# Antibody swaps against an HPt domain-containing protein

The target is an HPt domain-containing protein from Alphaproteobacteria: MSTGPGSGGGAVDFDHLETYCAGDMQVVTDVLVVFREQAQAWAERLADPGEGGPSEGWRDLAHTIKGAARGIGALALGEAADRAEHGAPSDLAAVRAELDAAVAEVEGYLTRIGGG

The starting antibody Fv, numbered sequentially along each chain, is: VH: QVQLPESGPRLVKPSETLSLTCSVSGESISLTIEEYTWIRQHPGKGLEWIGNIYRTEITNYSPSLKTRLTISIDTSKNQFYLRLNSATAADTAVYYCARIVLKFIPPNEHFEKTSVWGQGTTVTVSS VL: DIVMTQSPLSLPVTPGEPASISCRSSQSLLDRFGYIYLDWYLQKPGQSPQLLIYLASNRASGVPDRFSGSGSGTYFTLKISRVEAEDVGVYYCMQSLEPPYTFGQGTKVEIK

This is the structural model for those sequences.
Amino acid sequence: MSTGPGSGGGAVDFDHLETYCAGDMQVVTDVLVVFREQAQAWAERLADPGEGGPSEGWRDLAHTIKGAARGIGALALGEAADRAEHGAPSDLAAVRAELDAAVAEVEGYLTRIGGG
Amino acid sequence: QVQLPESGPRLVKPSETLSLTCSVSGESISLTIEEYTWIRQHPGKGLEWIGNIYRTEITNYSPSLKTRLTISIDTSKNQFYLRLNSATAADTAVYYCARIVLKFIPPNEHFEKTSVWGQGTTVTVSS
Amino acid sequence: DIVMTQSPLSLPVTPGEPASISCRSSQSLLDRFGYIYLDWYLQKPGQSPQLLIYLASNRASGVPDRFSGSGSGTYFTLKISRVEAEDVGVYYCMQSLEPPYTFGQGTKVEIK
Repeated sequence: MSTGPGSGGGAVDFDHLETYCAGDMQVVTDVLVVFREQAQAWAERLADPGEGGPSEGWRDLAHTIKGAARGIGALALGEAADRAEHGAPSDLAAVRAELDAAVAEVEGYLTRIGGG
Repeated sequence: QVQLPESGPRLVKPSETLSLTCSVSGESISLTIEEYTWIRQHPGKGLEWIGNIYRTEITNYSPSLKTRLTISIDTSKNQFYLRLNSATAADTAVYYCARIVLKFIPPNEHFEKTSVWGQGTTVTVSS
Repeated sequence: DIVMTQSPLSLPVTPGEPASISCRSSQSLLDRFGYIYLDWYLQKPGQSPQLLIYLASNRASGVPDRFSGSGSGTYFTLKISRVEAEDVGVYYCMQSLEPPYTFGQGTKVEIK
């Protein structure tokens, strides 16, 4: 759910993404569709971040999510992923919360621009 | 591949329009932003950015040239153009065109940037 | 306009030794999402410029791993861990944060 007016208040800064893409709305749409598809897999991995033992697989996941968040303008998700990457498995709960928020914003946005 | 349509020096008389064409080969790829850029280099000097255009036809111009400068693109011909009106001797330079591609690479990479430059065209503004 | 200042402007090198070039911007090139809009180009003698490093630290495709970029904010460094003879030419930093995009003055690297 987007916050009120003003720049960058929501979970995803779509104005920033549109600027990155030089106003090419097809590229904006394609980038966001890719993000949404990846987010489904990440949510599953966040629910089961490793097989037990002291694997660093969850740090690689956090690193991946951080990069993707930066690519679409999801500031809070990127910050949560960065903290998890440099922190502990307990930090992944915040990553999941921010991922869900970003996905919801992306789905709303895609509906609005596709509905025209 | 980026190419200029002419090889060798181009002579322009003062007050006339400097006009260059850059031909670009290659196909549009999904998840990419393509920028088409003009850069010049005065004799013995460094690089000077002149302006750019995107496939969306959004343009940016160097403020020092903006009143004389037009950059345009024809995607059906795979060409983009430089027009610099009212040429003076100060416009004598090697002119480069460049195609800059930003590709979004999932999952953990944001953007990959590639840059392809033409070989450069020497333009001399002289009577 | 963002002013880009390179140091040194001339850099004689011995093959096999490291080299380092600095670039300073008149304002921060960092955006709020962590991107740093600083590129490095090399113009070899008689050639067009070629991209070496983009977004401060990413090597362009085909660029050897002896080249590395670093820096944040207003201060940036290009390092060559072991200079080779083919590395001679003029190196330019460029900012692409906001138009007009601007280059540094160039650093001429040559074998001494």

All structures and binding effects here come from computation rather than measurement.

## Isoleucine in place of heavy Thr56

Heavy Thr56, in CDR-H2, hydrogen-bonds to the backbone of target Ala22 and rests against Asp24. For binding, the swap is predicted to be inconsequential. Isoleucine gives up the bond but lies against target Gly23 and Asp24, perhaps an even trade. The starting design remains the incumbent.

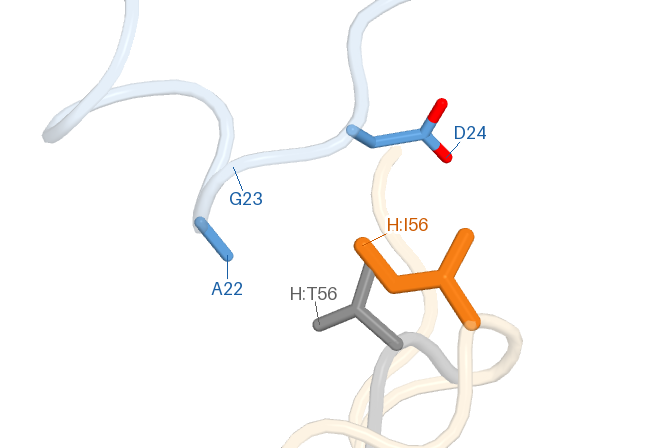
Isoleucine (orange) in place of heavy Thr56 (gray), with target Ala22, Gly23 and Asp24 (blue). The close-ups each come from a single predicted structure, whose polar contacts are dashed; some don't hold up in repeat predictions, and the text doesn't count them.

## Tryptophan in place of heavy Phe111, tyrosine in place of light Phe33

Heavy Phe111, in CDR-H3, touches target Tyr20. Light Phe33, in CDR-L1, meets target His16, Gly73 and Leu75, and makes a backbone hydrogen bond with Arg70. The modeled complex suggests unchanged binding. Tryptophan adds target Cys21 and Val31, and tyrosine bonds to Asp13. Losses may cancel these gains: the Arg70 bond, CDR-H3's contact with target Thr64, and light Asp31's bond to Tyr20. Neither swap is kept.

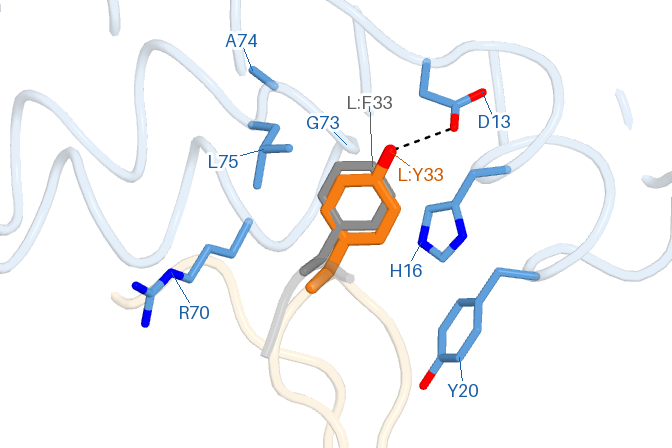
Tyrosine in place of light Phe33, with target Asp13, His16 and Arg70.

## Leucine in place of heavy Glu109

Heavy Glu109, in CDR-H3, has no lasting contact with the target. With leucine here, the binder is expected to bind more tightly. Leucine settles against target Val34, Phe35 and Ala68, and heavy Pro107 reaches Gln38. This greasy helical surface probably suits a hydrocarbon better than a carboxylate, which is costly to strip of water. The mutant becomes the incumbent.

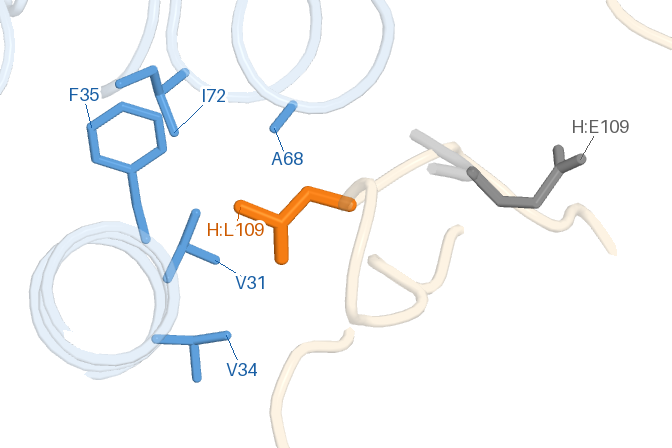
Leucine in place of heavy Glu109, with target Val34, Phe35 and Ala68.

## Threonine in place of heavy Tyr54, lysine in place of heavy Pro106

Heavy Tyr54, in CDR-H2, covers target Ala22, while heavy Pro106, in CDR-H3, sits on Val34. Against the incumbent, the computed outcome is negative for binding. Threonine only grazes Ala22, heavy Ile58 leaves it, and the Gln38 contact goes, although lysine still reaches Val34. Uncovering Ala22 or losing proline's rigidity could be responsible. Both swaps are dropped.

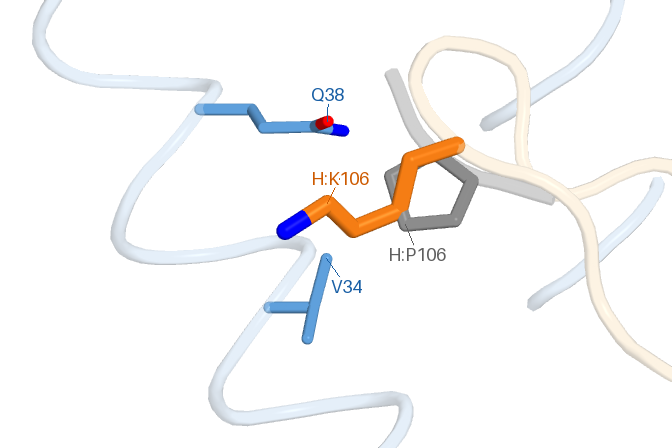
Lysine in place of heavy Pro106, with target Val34 and Gln38.

## Arginine in place of light Phe33

In the incumbent, light Phe33 spans target His16, Arg70 and the stretch from Gly73 to Leu75. The swap is predicted to make no real difference to binding. Arginine lies along target His16, Tyr20 and Arg70, abandoning that stretch and the backbone bond. Its long side chain may supply enough alternative contact. Phenylalanine stays.

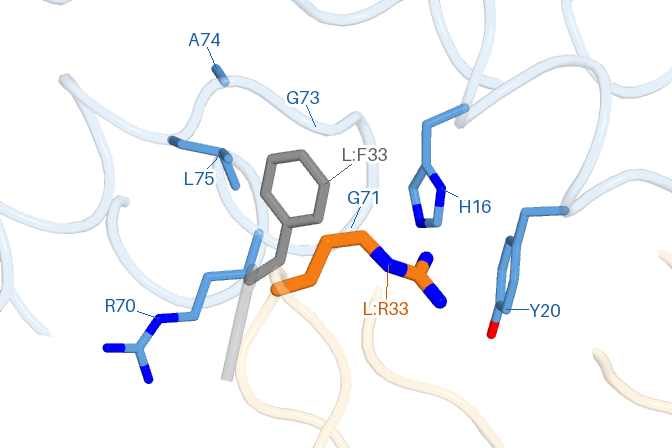
Arginine in place of light Phe33, with target His16, Tyr20 and Arg70.

## Methionine in place of both heavy Phe104 and light Phe33

Heavy Phe104, in CDR-H3, touches target Cys21, Val31 and Gly71; light Phe33 sits between His16 and Leu75. The model suggests that the pair leaves binding unchanged. Heavy Met104 keeps Val31 and Gly71, and light Met33 preserves most contacts, including the Arg70 bond. Flexible hydrophobic side chains can apparently stand in for these rings, but neither is adopted.

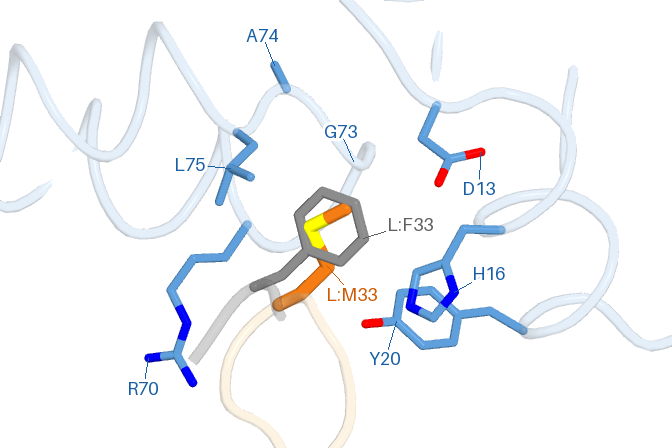
Methionine in place of light Phe33, with target His16, Gly73 and Leu75.

## Leucine in place of heavy Thr56, arginine in place of light Tyr35

Heavy Thr56 bonds to the target's Ala22 backbone, and light Tyr35, in CDR-L1, leans on target Arg70. This mutant is expected to bind less tightly. Leucine touches only target Asp24. Arginine bonds to His16 and the Arg70 backbone, but heavy-chain contacts with Ala22, Gly71 and Gln38 disappear. Since isoleucine was tolerated at heavy 56, I suspect the positive charge beside target Arg70, though neither swap is tested alone. The incumbent stands.

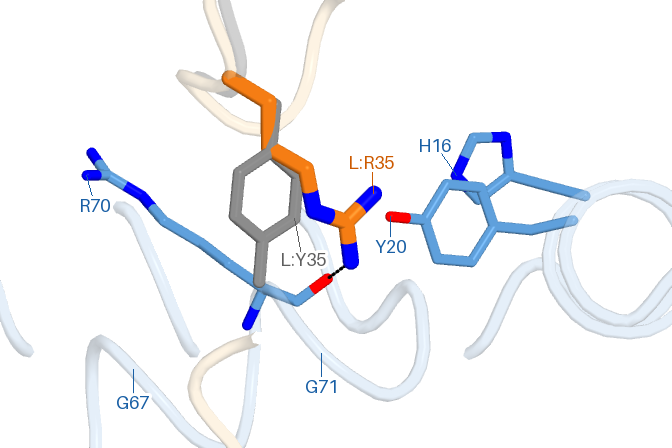
Arginine in place of light Tyr35, with target His16, Tyr20 and Arg70.

## Leucine in place of heavy Ile58

Heavy Ile58, in CDR-H2, rests on target Ala22. Computed against the incumbent, the outcome is flat for binding. Leucine makes the same contact, so the branching pattern seems to matter little here. Isoleucine is retained.

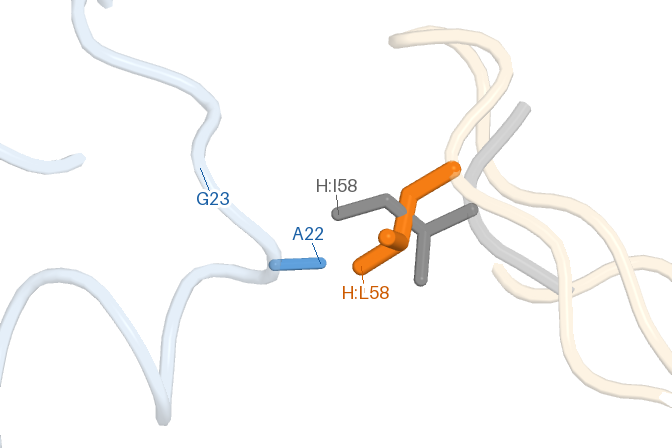
Leucine in place of heavy Ile58, with target Ala22 and Gly23.

## Glutamine in place of heavy Tyr54, valine in place of light Asp31

Heavy Tyr54 lies over target Ala22, whereas light Asp31, in CDR-L1, now only brushes His16. For binding, the pair is predicted to be harmful. Both new residues hardly reach the target. Heavy Thr56 and Ile58 let go of Ala22, and light Phe33 loses its Arg70 bond. Both mutants lacking heavy Tyr54 fare worse, suggesting that its ring steadies this contact, though each carries another swap. Neither change is kept.

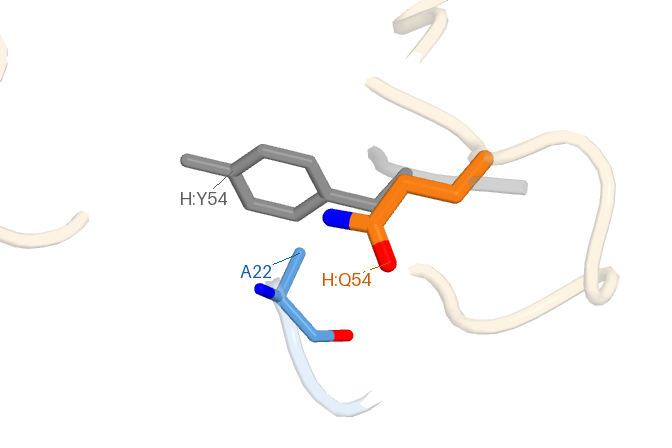
Glutamine in place of heavy Tyr54, with target Ala22.

## Phenylalanine in place of heavy Ile33, methionine in place of heavy Ile58

Heavy Ile33, in CDR-H1, touches target Cys21, and heavy Ile58 touches Ala22 next door. The modeling suggests much looser binding and yields no trustworthy arrangement of the complex, so contacts cannot explain the result. A ring may be too bulky beside Cys21, but methionine could also contribute. The mutant is discarded.

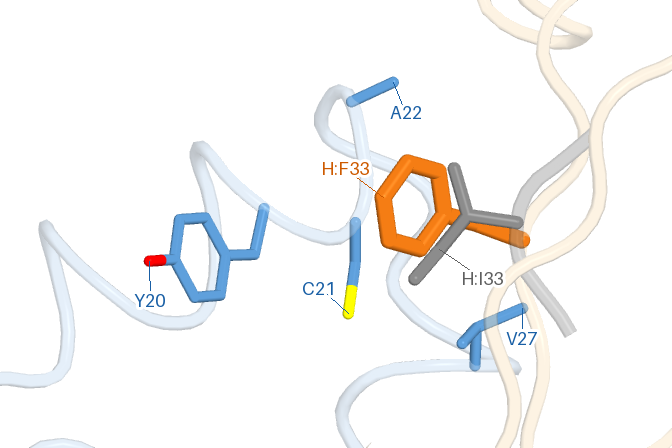
Phenylalanine in place of heavy Ile33, with target Tyr20, Cys21 and Val27.

## Valine in place of heavy Ile33, tryptophan in place of heavy Phe111

Heavy Ile33 meets target Cys21, and heavy Phe111 meets Tyr20. With both swaps, the binder is expected to bind more tightly. Valine keeps Cys21. Tryptophan spreads across target Tyr20, Cys21, Val31 and Gly71, hydrogen-bonding to the Gly71 backbone. Heavy Leu109 extends to Gln38 and Trp42, while heavy Asn108 loses a backbone bond with Ala68.

Tryptophan's earlier appearance brought no predicted gain, so context probably matters: valine may make room, or heavy Leu109 may help seat the loop. Both swaps enter the incumbent, and neither can claim sole credit.

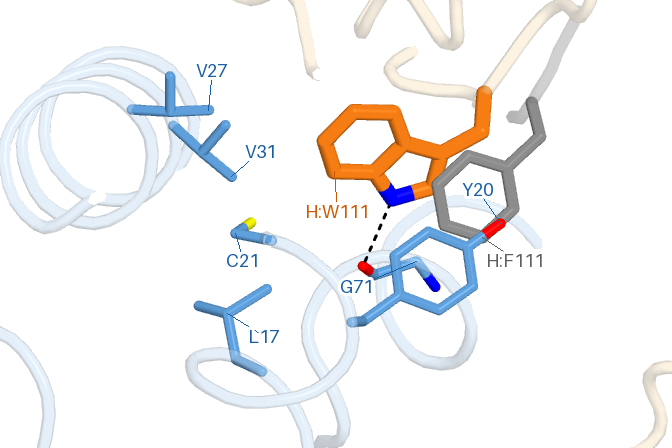
Tryptophan in place of heavy Phe111, with target Tyr20, Cys21, Val31 and Gly71.

## Tyrosine in place of light Phe33

Light Phe33 now contacts target Asp13, His16, Gly73 and Leu75, and still bonds with Arg70. The computed effect on binding is flat. Tyrosine preserves all this and adds a hydrogen bond to Asp13, which may merely replace bonds to water. The incumbent is unchanged.

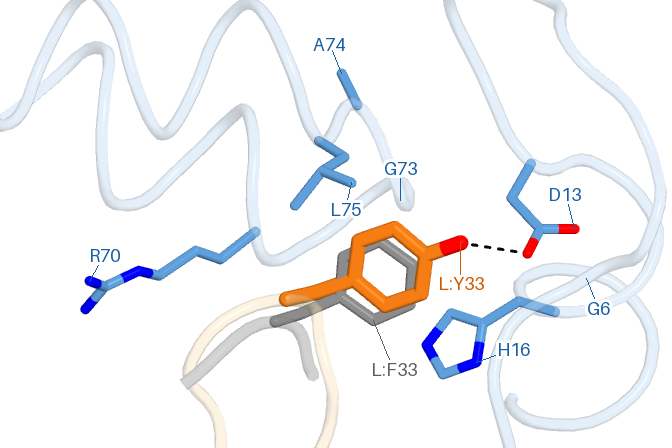
Tyrosine in place of light Phe33, with target Asp13, His16 and Leu75.

## Lysine in place of heavy Leu102, phenylalanine in place of light Tyr35

Heavy Leu102, in CDR-H3, touches target Tyr20, and light Tyr35 touches Arg70. The pair is predicted to be inconsequential for binding. Lysine keeps the Tyr20 contact and bonds to its backbone, phenylalanine shifts from Arg70 to Tyr20, and heavy Ile58 loses Ala22. Gains and losses seem to balance, and neither swap is kept.

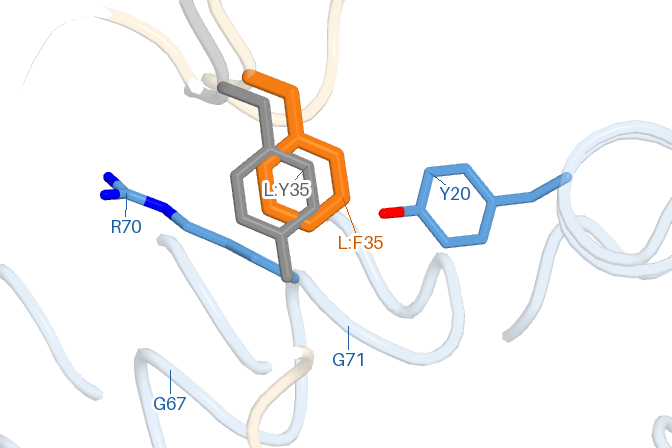
Phenylalanine in place of light Tyr35, with target Tyr20 and Arg70.

## Lysine in place of heavy Leu102, tyrosine in place of light Phe33

Heavy Leu102 rests on target Tyr20, and light Phe33 on the patch around His16. The modeled complex suggests no change in binding. Lysine bonds to the Tyr20 backbone and tyrosine to target Asp13, while heavy Ile58 again leaves Ala22. These extra bonds apparently buy little, and the incumbent stays.

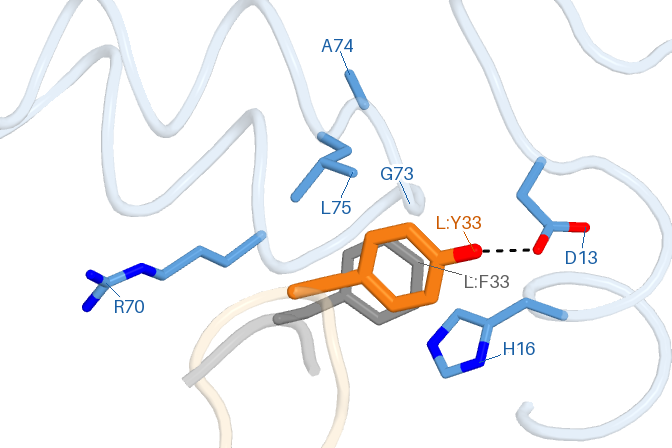
Tyrosine in place of light Phe33, with target Asp13, His16 and Arg70.

## Aspartate in place of heavy Glu34, phenylalanine in place of light Tyr35

Heavy Glu34, in CDR-H1, makes no persistent target contact; light Tyr35 lies against target Arg70. The mutant is expected to bind just as tightly. Aspartate also stays clear of the target, and phenylalanine again moves to Tyr20, suggesting that the tyrosine hydroxyl is dispensable. Neither is carried forward.

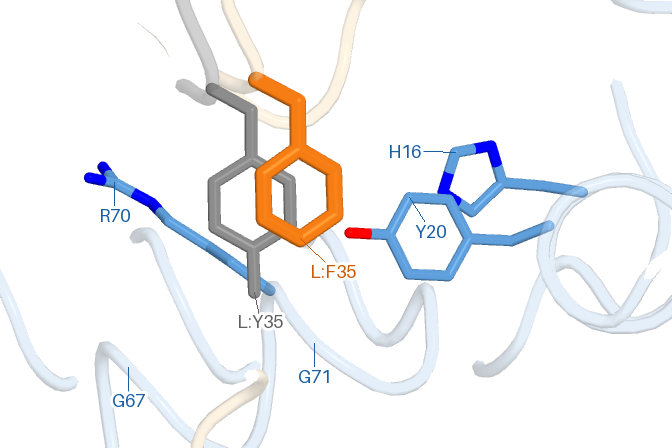
Phenylalanine in place of light Tyr35, with target His16, Tyr20 and Arg70.

## Serine in place of heavy Leu31, asparagine in place of heavy Arg55

Heavy Leu31, in CDR-H1, lies along target Asp30, Val31 and Val34. Heavy Arg55, in CDR-H2, forms a salt bridge with target Asp24. The computed outcome is strongly negative for binding, and no reliable complex emerges to inspect. Losing the hydrophobic contact, the charge pair or both could explain it. The mutant is set aside.

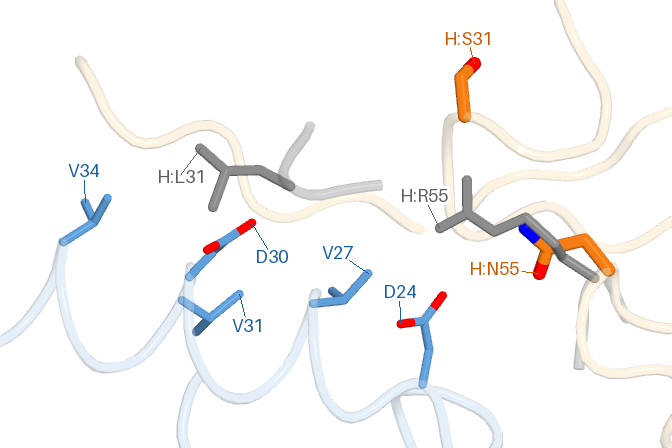
Serine in place of heavy Leu31 and asparagine in place of heavy Arg55, with target Asp24, Asp30, Val31 and Val34.

## Alanine in place of heavy Ser115

Heavy Ser115, in CDR-H3, has no regular contact with the target. The swap is predicted to be neutral for binding, presumably because alanine makes none either. Serine stays.

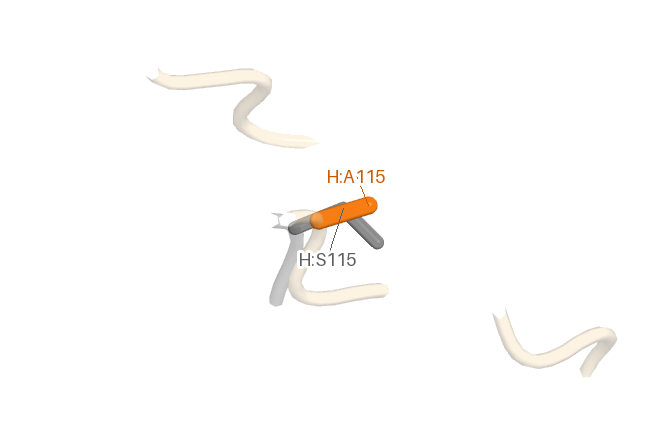
Alanine in place of heavy Ser115, with no target residue near enough to draw.

## What this target wants

The best design carries heavy Val33, Leu109 and Trp111. It is predicted to bind far better than the start, with a confidently modeled interface: VH: QVQLPESGPRLVKPSETLSLTCSVSGESISLTVEEYTWIRQHPGKGLEWIGNIYRTEITNYSPSLKTRLTISIDTSKNQFYLRLNSATAADTAVYYCARIVLKFIPPNLHWEKTSVWGQGTTVTVSS VL: DIVMTQSPLSLPVTPGEPASISCRSSQSLLDRFGYIYLDWYLQKPGQSPQLLIYLASNRASGVPDRFSGSGSGTYFTLKISRVEAEDVGVYYCMQSLEPPYTFGQGTKVEIK

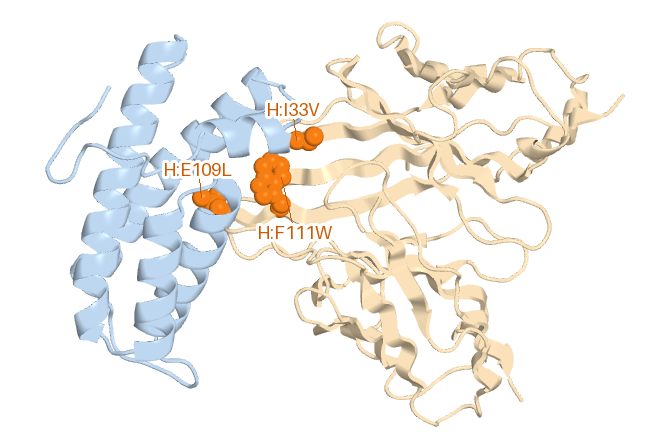
The final complex, with the target pale blue, the binder pale orange and changed side chains as orange spheres.

The predictions favor hydrophobic coverage of the target's helices. The clearest case is leucine at heavy 109, against target Val34, Phe35 and Ala68. They also favor tryptophan at heavy 111, spanning target Tyr20 to Gly71, when paired with a small aliphatic valine at heavy 33.

Paired swaps argue, less directly, for keeping heavy Leu31 on the target's Val31 helix, heavy Tyr54 over Ala22 and heavy Arg55 opposite Asp24. Light 35 accepts either tyrosine or phenylalanine. Light 33 is permissive, and added hydrogen bonds there or at heavy 102 bring no predicted benefit.

The modeled results caution against a bulky ring at heavy 33, arginine at light 35, lysine in place of heavy Pro106, and smaller polar residues at heavy 31, 54 and 55, although each warning rests on mutants that carry another swap.